Scientist: The surface in question is a patch of helix, strands and loops on 5-hydroxyisourate hydrolase from Propionibacteriales, and a nanobody covers it. Numbering runs sequentially along each chain, with no antibody scheme.

The target, possibly one domain of the enzyme: MTMSVSSRVVDATSGAPAVGVAVSLWESAAIEGEAPAEGAWTLLSQGHSQADGTVESWAVRQGIYRLVFAIGAWWAQCGMPTVYPEAVVTFSVTDPGTHCHVTLLVSPYAYTATVTTERPVE

The starting nanobody: DVQLVESGGGLVQPGGSLRLSCAASESIFSRFMMAWYRQGPGEQRELVAVILVDGIAYYADSVKGRFTISRDNAKNMVYLLMSNLRPEDTAVYYCNRPKGSPWGQGTQVTVSS

Modelled complex:
């Protein structure tokens, strides 16, 4: 049963997709339920948000993951200051066959991350 | 005070091509990502293409493979090469940076037989 992670980045100040945001997915060595150790992260995949704000789906296994969104560089190209060099969302993928979708709503001084799960392959 | 002037629109038959140009009054736009938008009759303005400072481009699904955005930073110009045009591409086309203001007057593209 495949497990996967996708994401979408939205400019909360306008509701428009945030296009061209660099996004990376990292896998932790920590077991489920434990806080990950600093420095125990392995880069698994990387890409950029597309014209609709989405980042392609990446295959994963059960574990603890981190998505890193390079929103600081993105805001700079929009001509907007921000306090965020990046936004980081740490989450668990636990159930077999699960697809996790992470939506990040970004503003220069606030962001909201929502993780939703579904079983599209069962 | 930055002014944006779109040009290159016109009437073209389905399957035809046009190249749109976007000129800005100031050279500082080479530091920002730039985009083309379009607005059809009675519709909201929608994103067509984005080009980052380093030249990497992104396209709406409806135009991917048919349109090419490019920039000439030395001339402070952005272009949209439109190929294999369809009637649904009929719109006023605008350029701007995301979050930018003000908007130019746009350039009308009409695809009709």
């Amino acid at each position: 049963m495949t497990m996967s992670v996708s994401s979408r980045v939205v400019d909360a100040t306008s509701g428009a997709p945030a296009v061209g945001v660099a996004v990376s997915l990292w896998e932790s060595a920590a077991i489920e339920g434990e806080a990950p150790a600093e420095g125990a992260w392995t880069l698994l995949s990387q890409g950029h948000s597309q014209a609709d704000g989405t980042v392609e789906s990446w295959a994963v296994r059960q574990g603890i993951y981190r998505l890193v969104f390079a929103i600081g560089a993105w805001w700079a190209q929009c001509g907007m200051p921000t306090v965020y060099p990046e936004a980081v969302v740490t989450f668990s993928v636990t159930d077999p066959g699960t697809h996790c979708h992470v939506t990040l709503l970004v503003s220069p001084y606030a962001y909201t991350a929502t993780v939703t799960t579904e079983r599209p392959v069962e | 005070d930055v002014q944006l002037v779109e040009s290159g629109g016109g009437l073209v038959q389905p399957g035809g091509s046009l190249r749109l140009s976007c000129a800005a009054s100031e050279s500082i736009f080479s530091r920002f990502m730039m985009a083309w938008y379009r607005q059809g009759p009675g519709e909201q303005r929608e994103l067509v293409a984005v080009i980052l400072v380093d030249g990497i481009a992104y396209y709406a699904d409806s135009v991917k493979g048919r349109f090419t955005i490019s920039r000439d930073n030395a001339k402070n110009m952005v272009y949209l090469l439109m190929s294999n045009l369809r009637p649904e591409d009929t719109a006023v086309y605008y350029c701007n940076r995301p979050k930018g203001s003000p908007w130019g007057q746009g350039t009308q593209v009409t695809v009709s037989s």

How do they meet?

Colleague: All structures and outcomes here are computed, not measured. The binder's CDR1 lies against the target's helix, W74 to C78, and the adjoining G79. CDR2 reaches from that helix to the target's V19, G20, H48 and Q50, while CDR3 meets C78, D11 and T13. Every substitution is in the binder, and each trial is compared with the current lead, initially the starting design.

Scientist: The first trial puts M33Y in CDR1, with Y58E and Y59R in CDR2. What happens?

Colleague: That is expected to hurt badly, and no reliable pose emerges. In the current lead, M33 rests on the target's W74 and Q77, Y58 covers V19, G20, H48 and Q50, and Y59 grazes A51. Glutamate probably replaces a broad ring poorly, though the substitutions can't be separated.

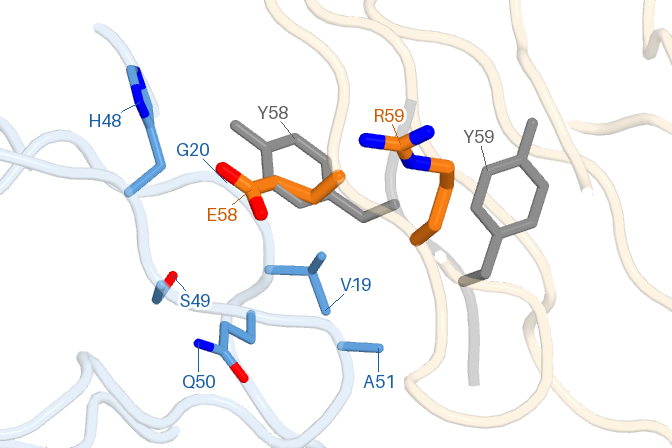
Y58E and Y59R near the target's V19, H48, Q50 and A51, with old side chains gray, new ones orange and target residues blue. These views use one predicted model apiece and draw its polar contacts as dashes; a bond that most other predictions lack is treated as absent in the text.

Scientist: What about M33R, Y58W and, in CDR2, V53I?

Colleague: They are predicted to destabilize the complex severely, leaving its arrangement uncertain. The binder's M33 and V53 both lie against the target's Q77 and hydrogen-bond to it. All three replacements are larger, so crowding is plausible.

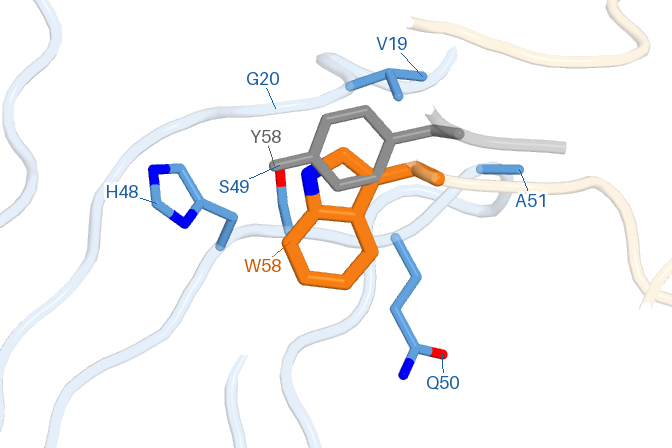
Y58W beside the target's V19, G20, H48 and Q50.

Scientist: And Y58G and Y59S, with P98R in CDR3?

Colleague: This trial is expected to hurt greatly, with no dependable placement of the binder. Glycine removes the ring that covers the target's V19 and H48, a likely cost. The binder's Y59 and P98 have only glancing contacts to lose, with A51 and C78.

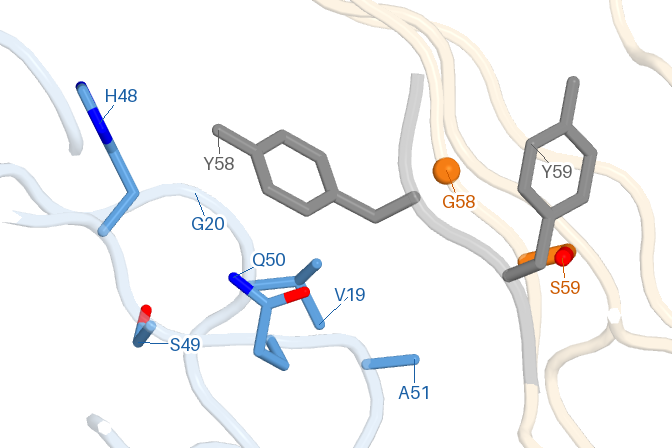
Y58G and Y59S overlaid on the current lead's pose, near the target's V19, H48, Q50 and A51.

Scientist: Suppose F32S in CDR1 comes with V53L.

Colleague: The pair is predicted to destabilize the complex sharply, and the pose becomes unclear. The binder's F32 lies over the target's Q77 and G79. Glycine leaves backbone exposed for a flat ring to cover, which serine can hardly do, but leucine beside Q77 may also contribute.

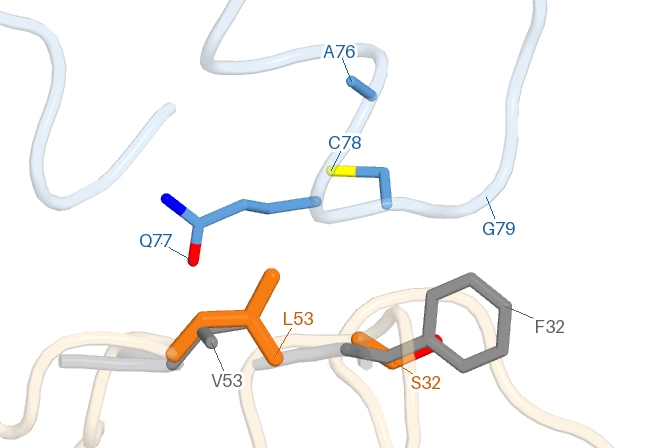
F32S and V53L around the target's Q77, C78 and G79.

Scientist: How do V50A in CDR2 and K99R in CDR3 fare?

Colleague: They are expected to hurt considerably, and the contacts don't show why. The binder's A50 still meets the target's V19, now joined by its framework residue L47. R99 keeps lysine's salt bridge to D11 and hydrogen bond to T13, and adds packing against W75 and M80.

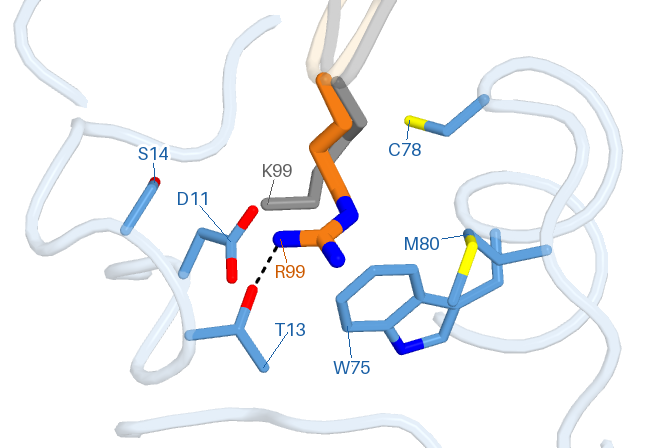
K99R among the target's D11, T13, W75 and M80.

Scientist: Take Y58T, P98L and K99F together.

Colleague: The complex is predicted to be greatly destabilized, without a trustworthy pose. Phenylalanine cannot supply lysine's charge for the target's D11, and threonine is much smaller than the ring at 58. Either could mask whatever P98L does.

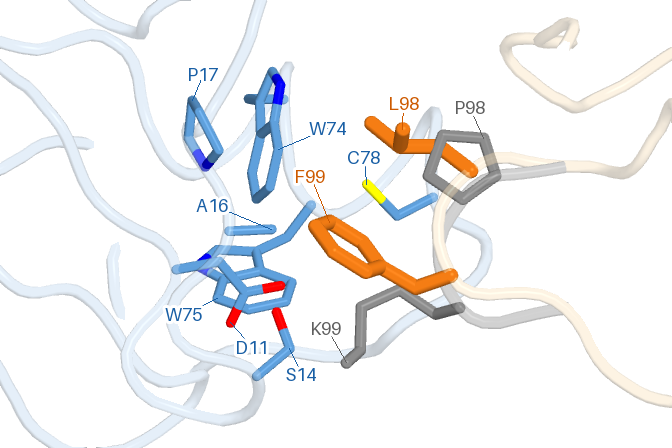
K99F and P98L overlaid on the current lead's pose, near the target's D11, W74, W75 and C78.

Scientist: What if P98L comes with L52P in CDR2?

Colleague: That is expected to help, and it becomes the current lead. L98 packs against the target's C78, which proline only skimmed. The binder's F32 also gains C78, and K99 gains W75. P52 keeps leucine's light touch on Q77 but loses those on V19 and G20. Fuller nonpolar cover of the helix may explain the gain, though neither substitution is isolated.

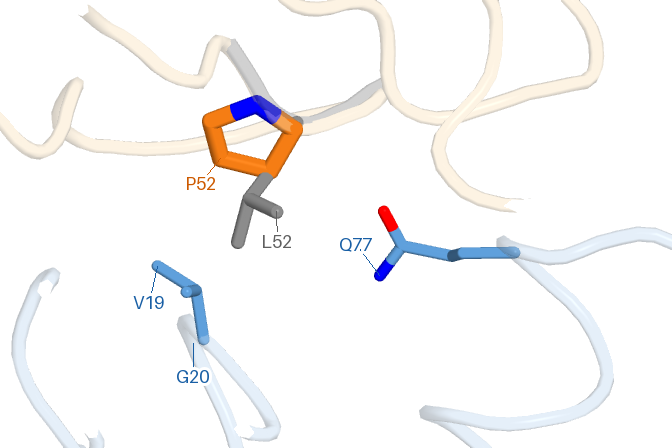
L52P near the target's V19, G20 and Q77.

Scientist: From there, what do F32I, V50I and Y59I do?

Colleague: They are predicted to destabilize the complex heavily, and the binder has no clear placement. Its F32 covers the target's C78 and G79, V50 meets V19, and Y59 brushes A51. Isoleucine is hydrophobic too, so its branched shape may be the difficulty.

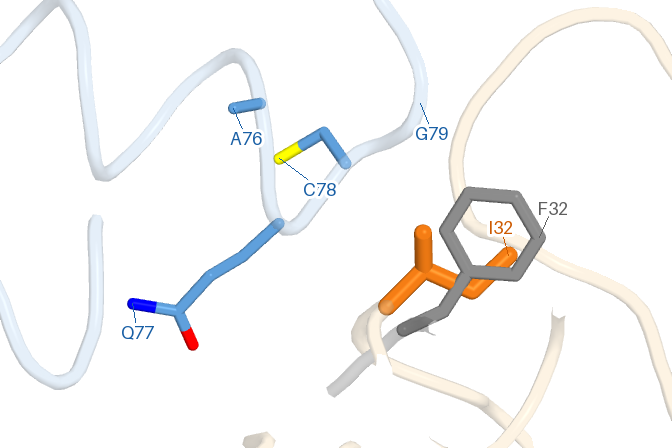
F32I by the target's Q77, C78 and G79.

Scientist: What is the prediction for M33A, V53P and Y58F?

Colleague: The combination is predicted to stabilize the complex, so all three carry forward. A33 loses methionine's packing on the target's Q77 but keeps the backbone hydrogen bond, which needs no side chain. P53 still rests on Q77, without valine's backbone hydrogen bond. F58 retains tyrosine's contacts, suggesting the hydroxyl is dispensable. The binder's F32 loses C78, while L98 gains W74, perhaps using room that methionine vacates.

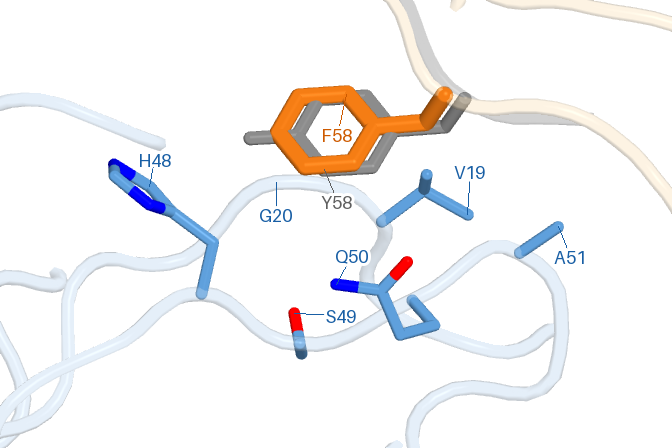
Y58F against the target's V19, G20, H48 and Q50.

Scientist: How about F58N with K99R?

Colleague: It is expected to hurt substantially. N58 keeps the target's V19 but loses G20, H48 and Q50, presumably because a small amide cannot span them. R99 preserves the bonds to D11 and T13, gaining W74 and losing M80. The missing ring is the clearer suspect, although K99R also features in the earlier setback with V50A.

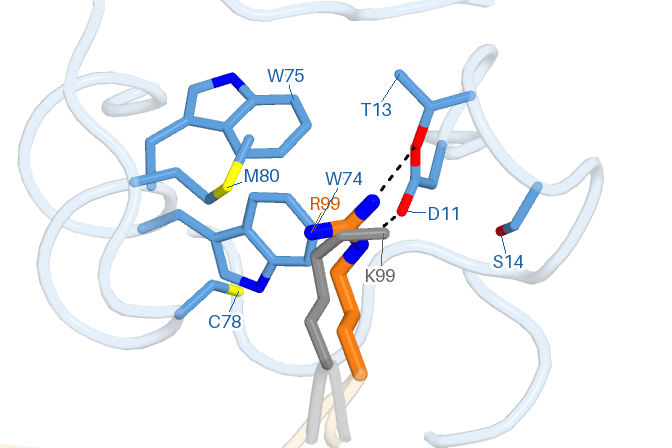
K99R near the target's D11, T13, W74, W75 and C78.

Scientist: And R97K with K99F, both in CDR3?

Colleague: A large destabilization of the complex is predicted, with no settled pose. The binder's R97 hydrogen-bonds to the backbone of the target's C78, and the shorter lysine may not reproduce that. Phenylalanine at 99 again forfeits the charge facing D11.

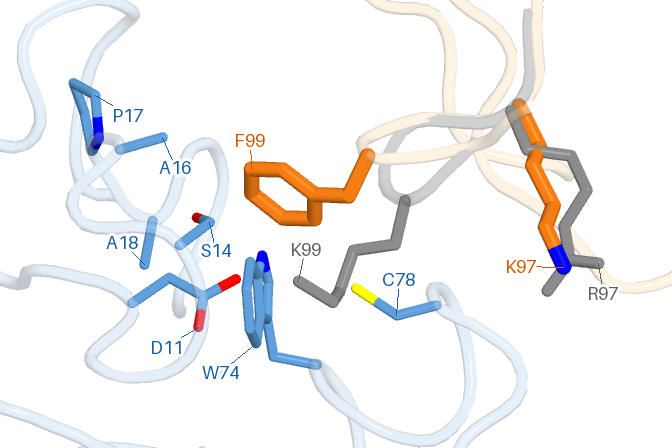
K99F and R97K overlaid on the current lead's pose, near the target's D11, W74 and C78.

Scientist: Consider Y59P and R97E.

Colleague: These are expected to hurt markedly. P59 grazes the target's A51 as tyrosine does, but E97 makes no lasting contact, and the binder's K99 slips off W75 and M80. Backbone carbonyls at a helix's end favor hydrogen-bond donors and positive charge, so glutamate probably suits C78 poorly.

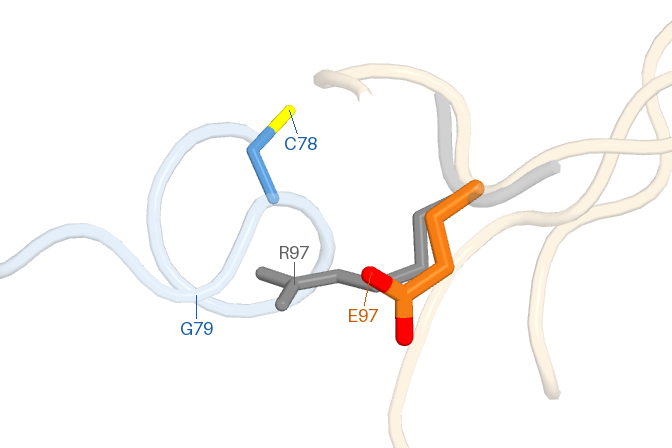
R97E beside the target's C78 and G79.

Scientist: What does R97K do alongside P52N?

Colleague: The pair is predicted to destabilize the complex strongly, and the pose is unresolved. P52 has only a faint contact with the target's Q77, so suspicion falls on losing arginine's bond to C78. Asparagine could also loosen CDR2, however.

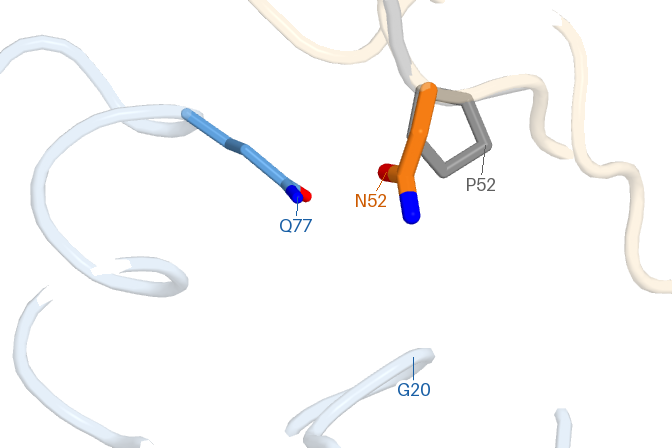
P52N overlaid on the current lead's pose, near the target's G20 and Q77.

Scientist: Then A33L with R97I?

Colleague: That is expected to hurt a great deal. L33 keeps the backbone bond to the target's Q77 and adds packing there and on W74. I97 merely skims C78, and its side chain cannot donate a hydrogen bond. The added packing apparently doesn't compensate, if it helps at all.

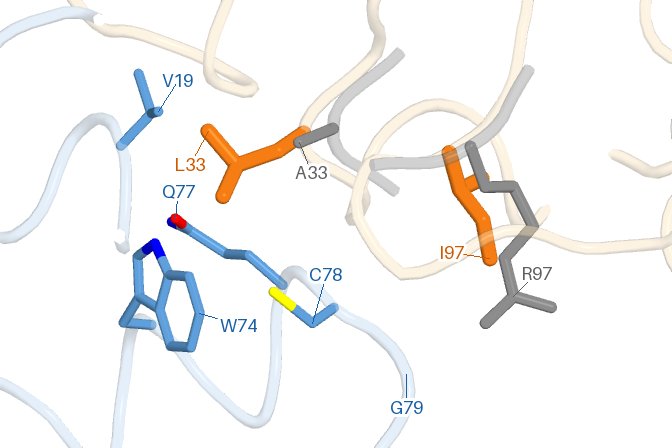
A33L and R97I around the target's W74, Q77 and C78.

Scientist: What follows from R31Y in CDR1, plus V50A and L98A?

Colleague: Severe destabilization of the complex is predicted, and no convincing pose remains. The binder's R31 only brushes the target's Q77, whereas V50 sits against V19 and L98 against W74. Trimming both to alanine plausibly leaves those hydrophobic surfaces poorly covered.

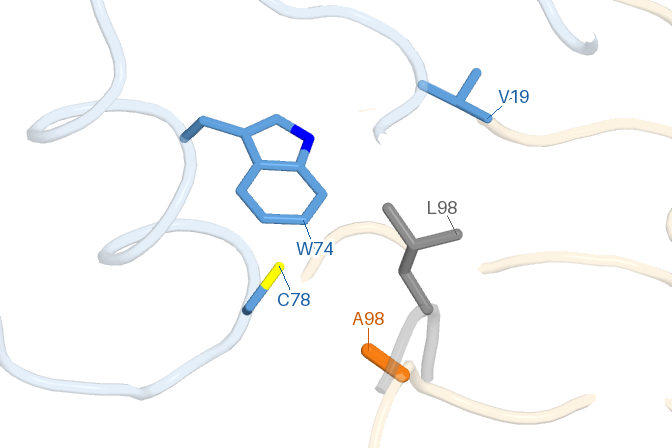
L98A overlaid on the current lead's pose, near the target's V19, W74 and C78.

Scientist: And F32N, P52S and L98Y?

Colleague: They are expected to hurt heavily. Y98 keeps the target's W74, adds V19 and C78, and hydrogen-bonds to the backbone of P17 and V19. But the binder's K99, while gaining W74, loses T13, W75 and M80, perhaps displaced by the tyrosine. N32 only grazes G79 and its neighbors, in place of phenylalanine's packing. S52 touches Q77 lightly, like proline.

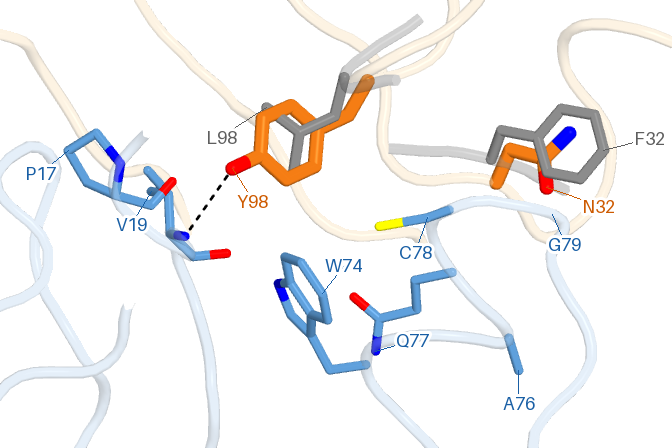
L98Y and F32N near the target's P17, V19, W74, C78 and G79.

Scientist: How does A33G do with L98Q and K99Y?

Colleague: This trial is predicted to destabilize the complex drastically, leaving the binder's position in doubt. Glutamine puts a polar group where leucine meets the target's W74, and tyrosine cannot form the salt bridge to D11. Glycine could keep the backbone bond to Q77, but may make CDR1 more flexible.

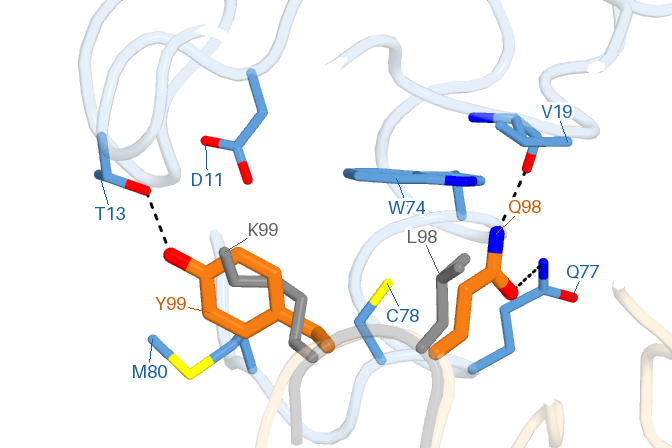
K99Y and L98Q near the target's D11, T13, W74 and C78.

Scientist: What about P52L, with S101R in CDR3?

Colleague: Those are expected to help, giving a new current lead. Position 52 returns to its starting leucine, which lightly touches the target's G20 and H48 as well as Q77. Neither serine nor arginine at 101 holds a steady target contact, so the contacts explain little. The reversal does suggest that proline at 52 is not essential to the earlier gain.

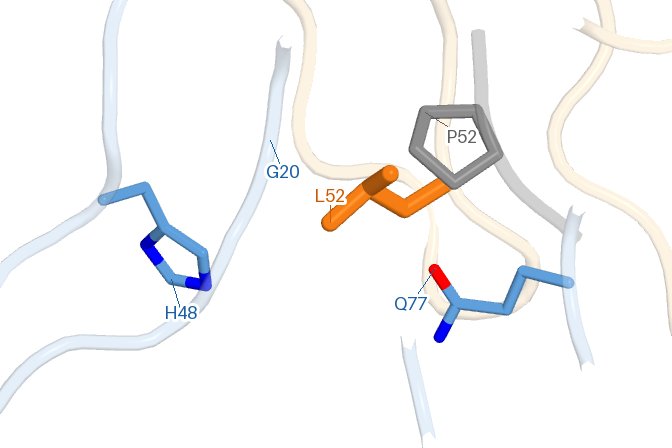
P52L near the target's G20, H48 and Q77.

Scientist: And V50I, Y59T and K99N?

Colleague: They are expected to hurt severely, with no credible pose. The binder's K99 lies along the target's W75 and C78 and bonds to D11 and T13. Asparagine, short and neutral, probably cannot do both jobs. Changes beside V19 and A51, from I50 and T59, may add to the loss.

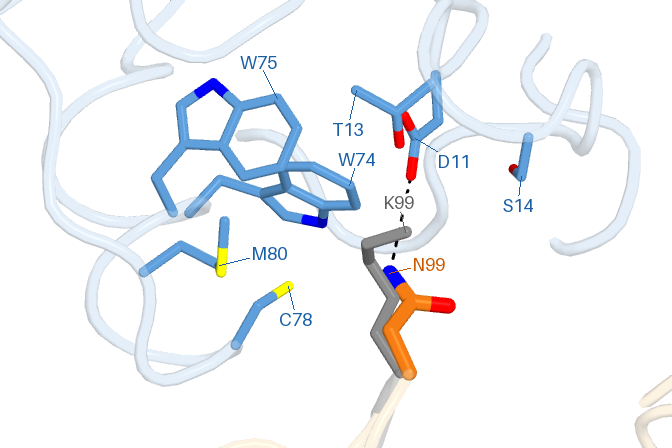
K99N among the target's D11, T13, W75 and C78.

Scientist: Which design is best overall?

Colleague: The current lead, which differs from the start by M33A, V53P, Y58F, P98L and S101R. Together they are predicted to stabilize the complex greatly, and its modelled interface is confident.

Its sequence is: DVQLVESGGGLVQPGGSLRLSCAASESIFSRFAMAWYRQGPGEQRELVAVILPDGIAFYADSVKGRFTISRDNAKNMVYLLMSNLRPEDTAVYYCNRLKGRPWGQGTQVTVSS

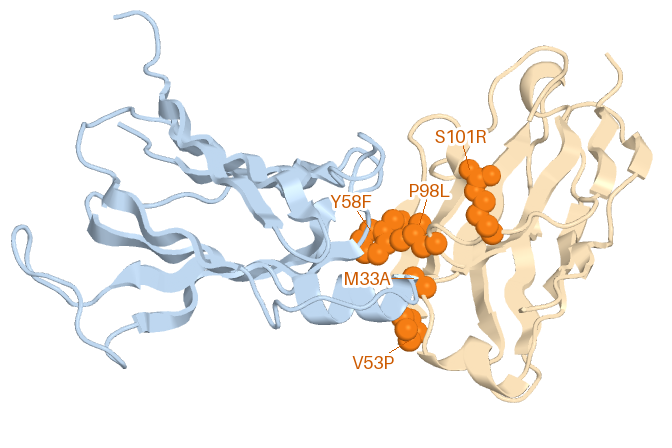
The whole final complex, with the target pale blue, the binder pale orange and side chains that differ from the start as orange spheres.

Scientist: So what does this target want from a binder?

Colleague: The predictions favor nonpolar cover held by a few precise polar bonds. The binder's position 58 suits a six-membered aromatic ring across the target's V19, G20, H48 and Q50, with valine at 50 also against V19. Around the helix, they favor phenylalanine at 32 over Q77 and G79, leucine at 98 on W74 and C78, and compact alanine at 33 and proline at 53 beside Q77. Arginine at 97 supplies the bond to C78's backbone, and lysine at 99 pairs with D11 and T13.

They disfavor small or polar replacements for the rings, trimming 50 or 98, and exchanging 97 or 99, even for another positive residue. Extra contacts alone don't guarantee a better prediction. Because substitutions always come in groups, these preferences are inferences, firmest where a lost contact and a predicted setback coincide.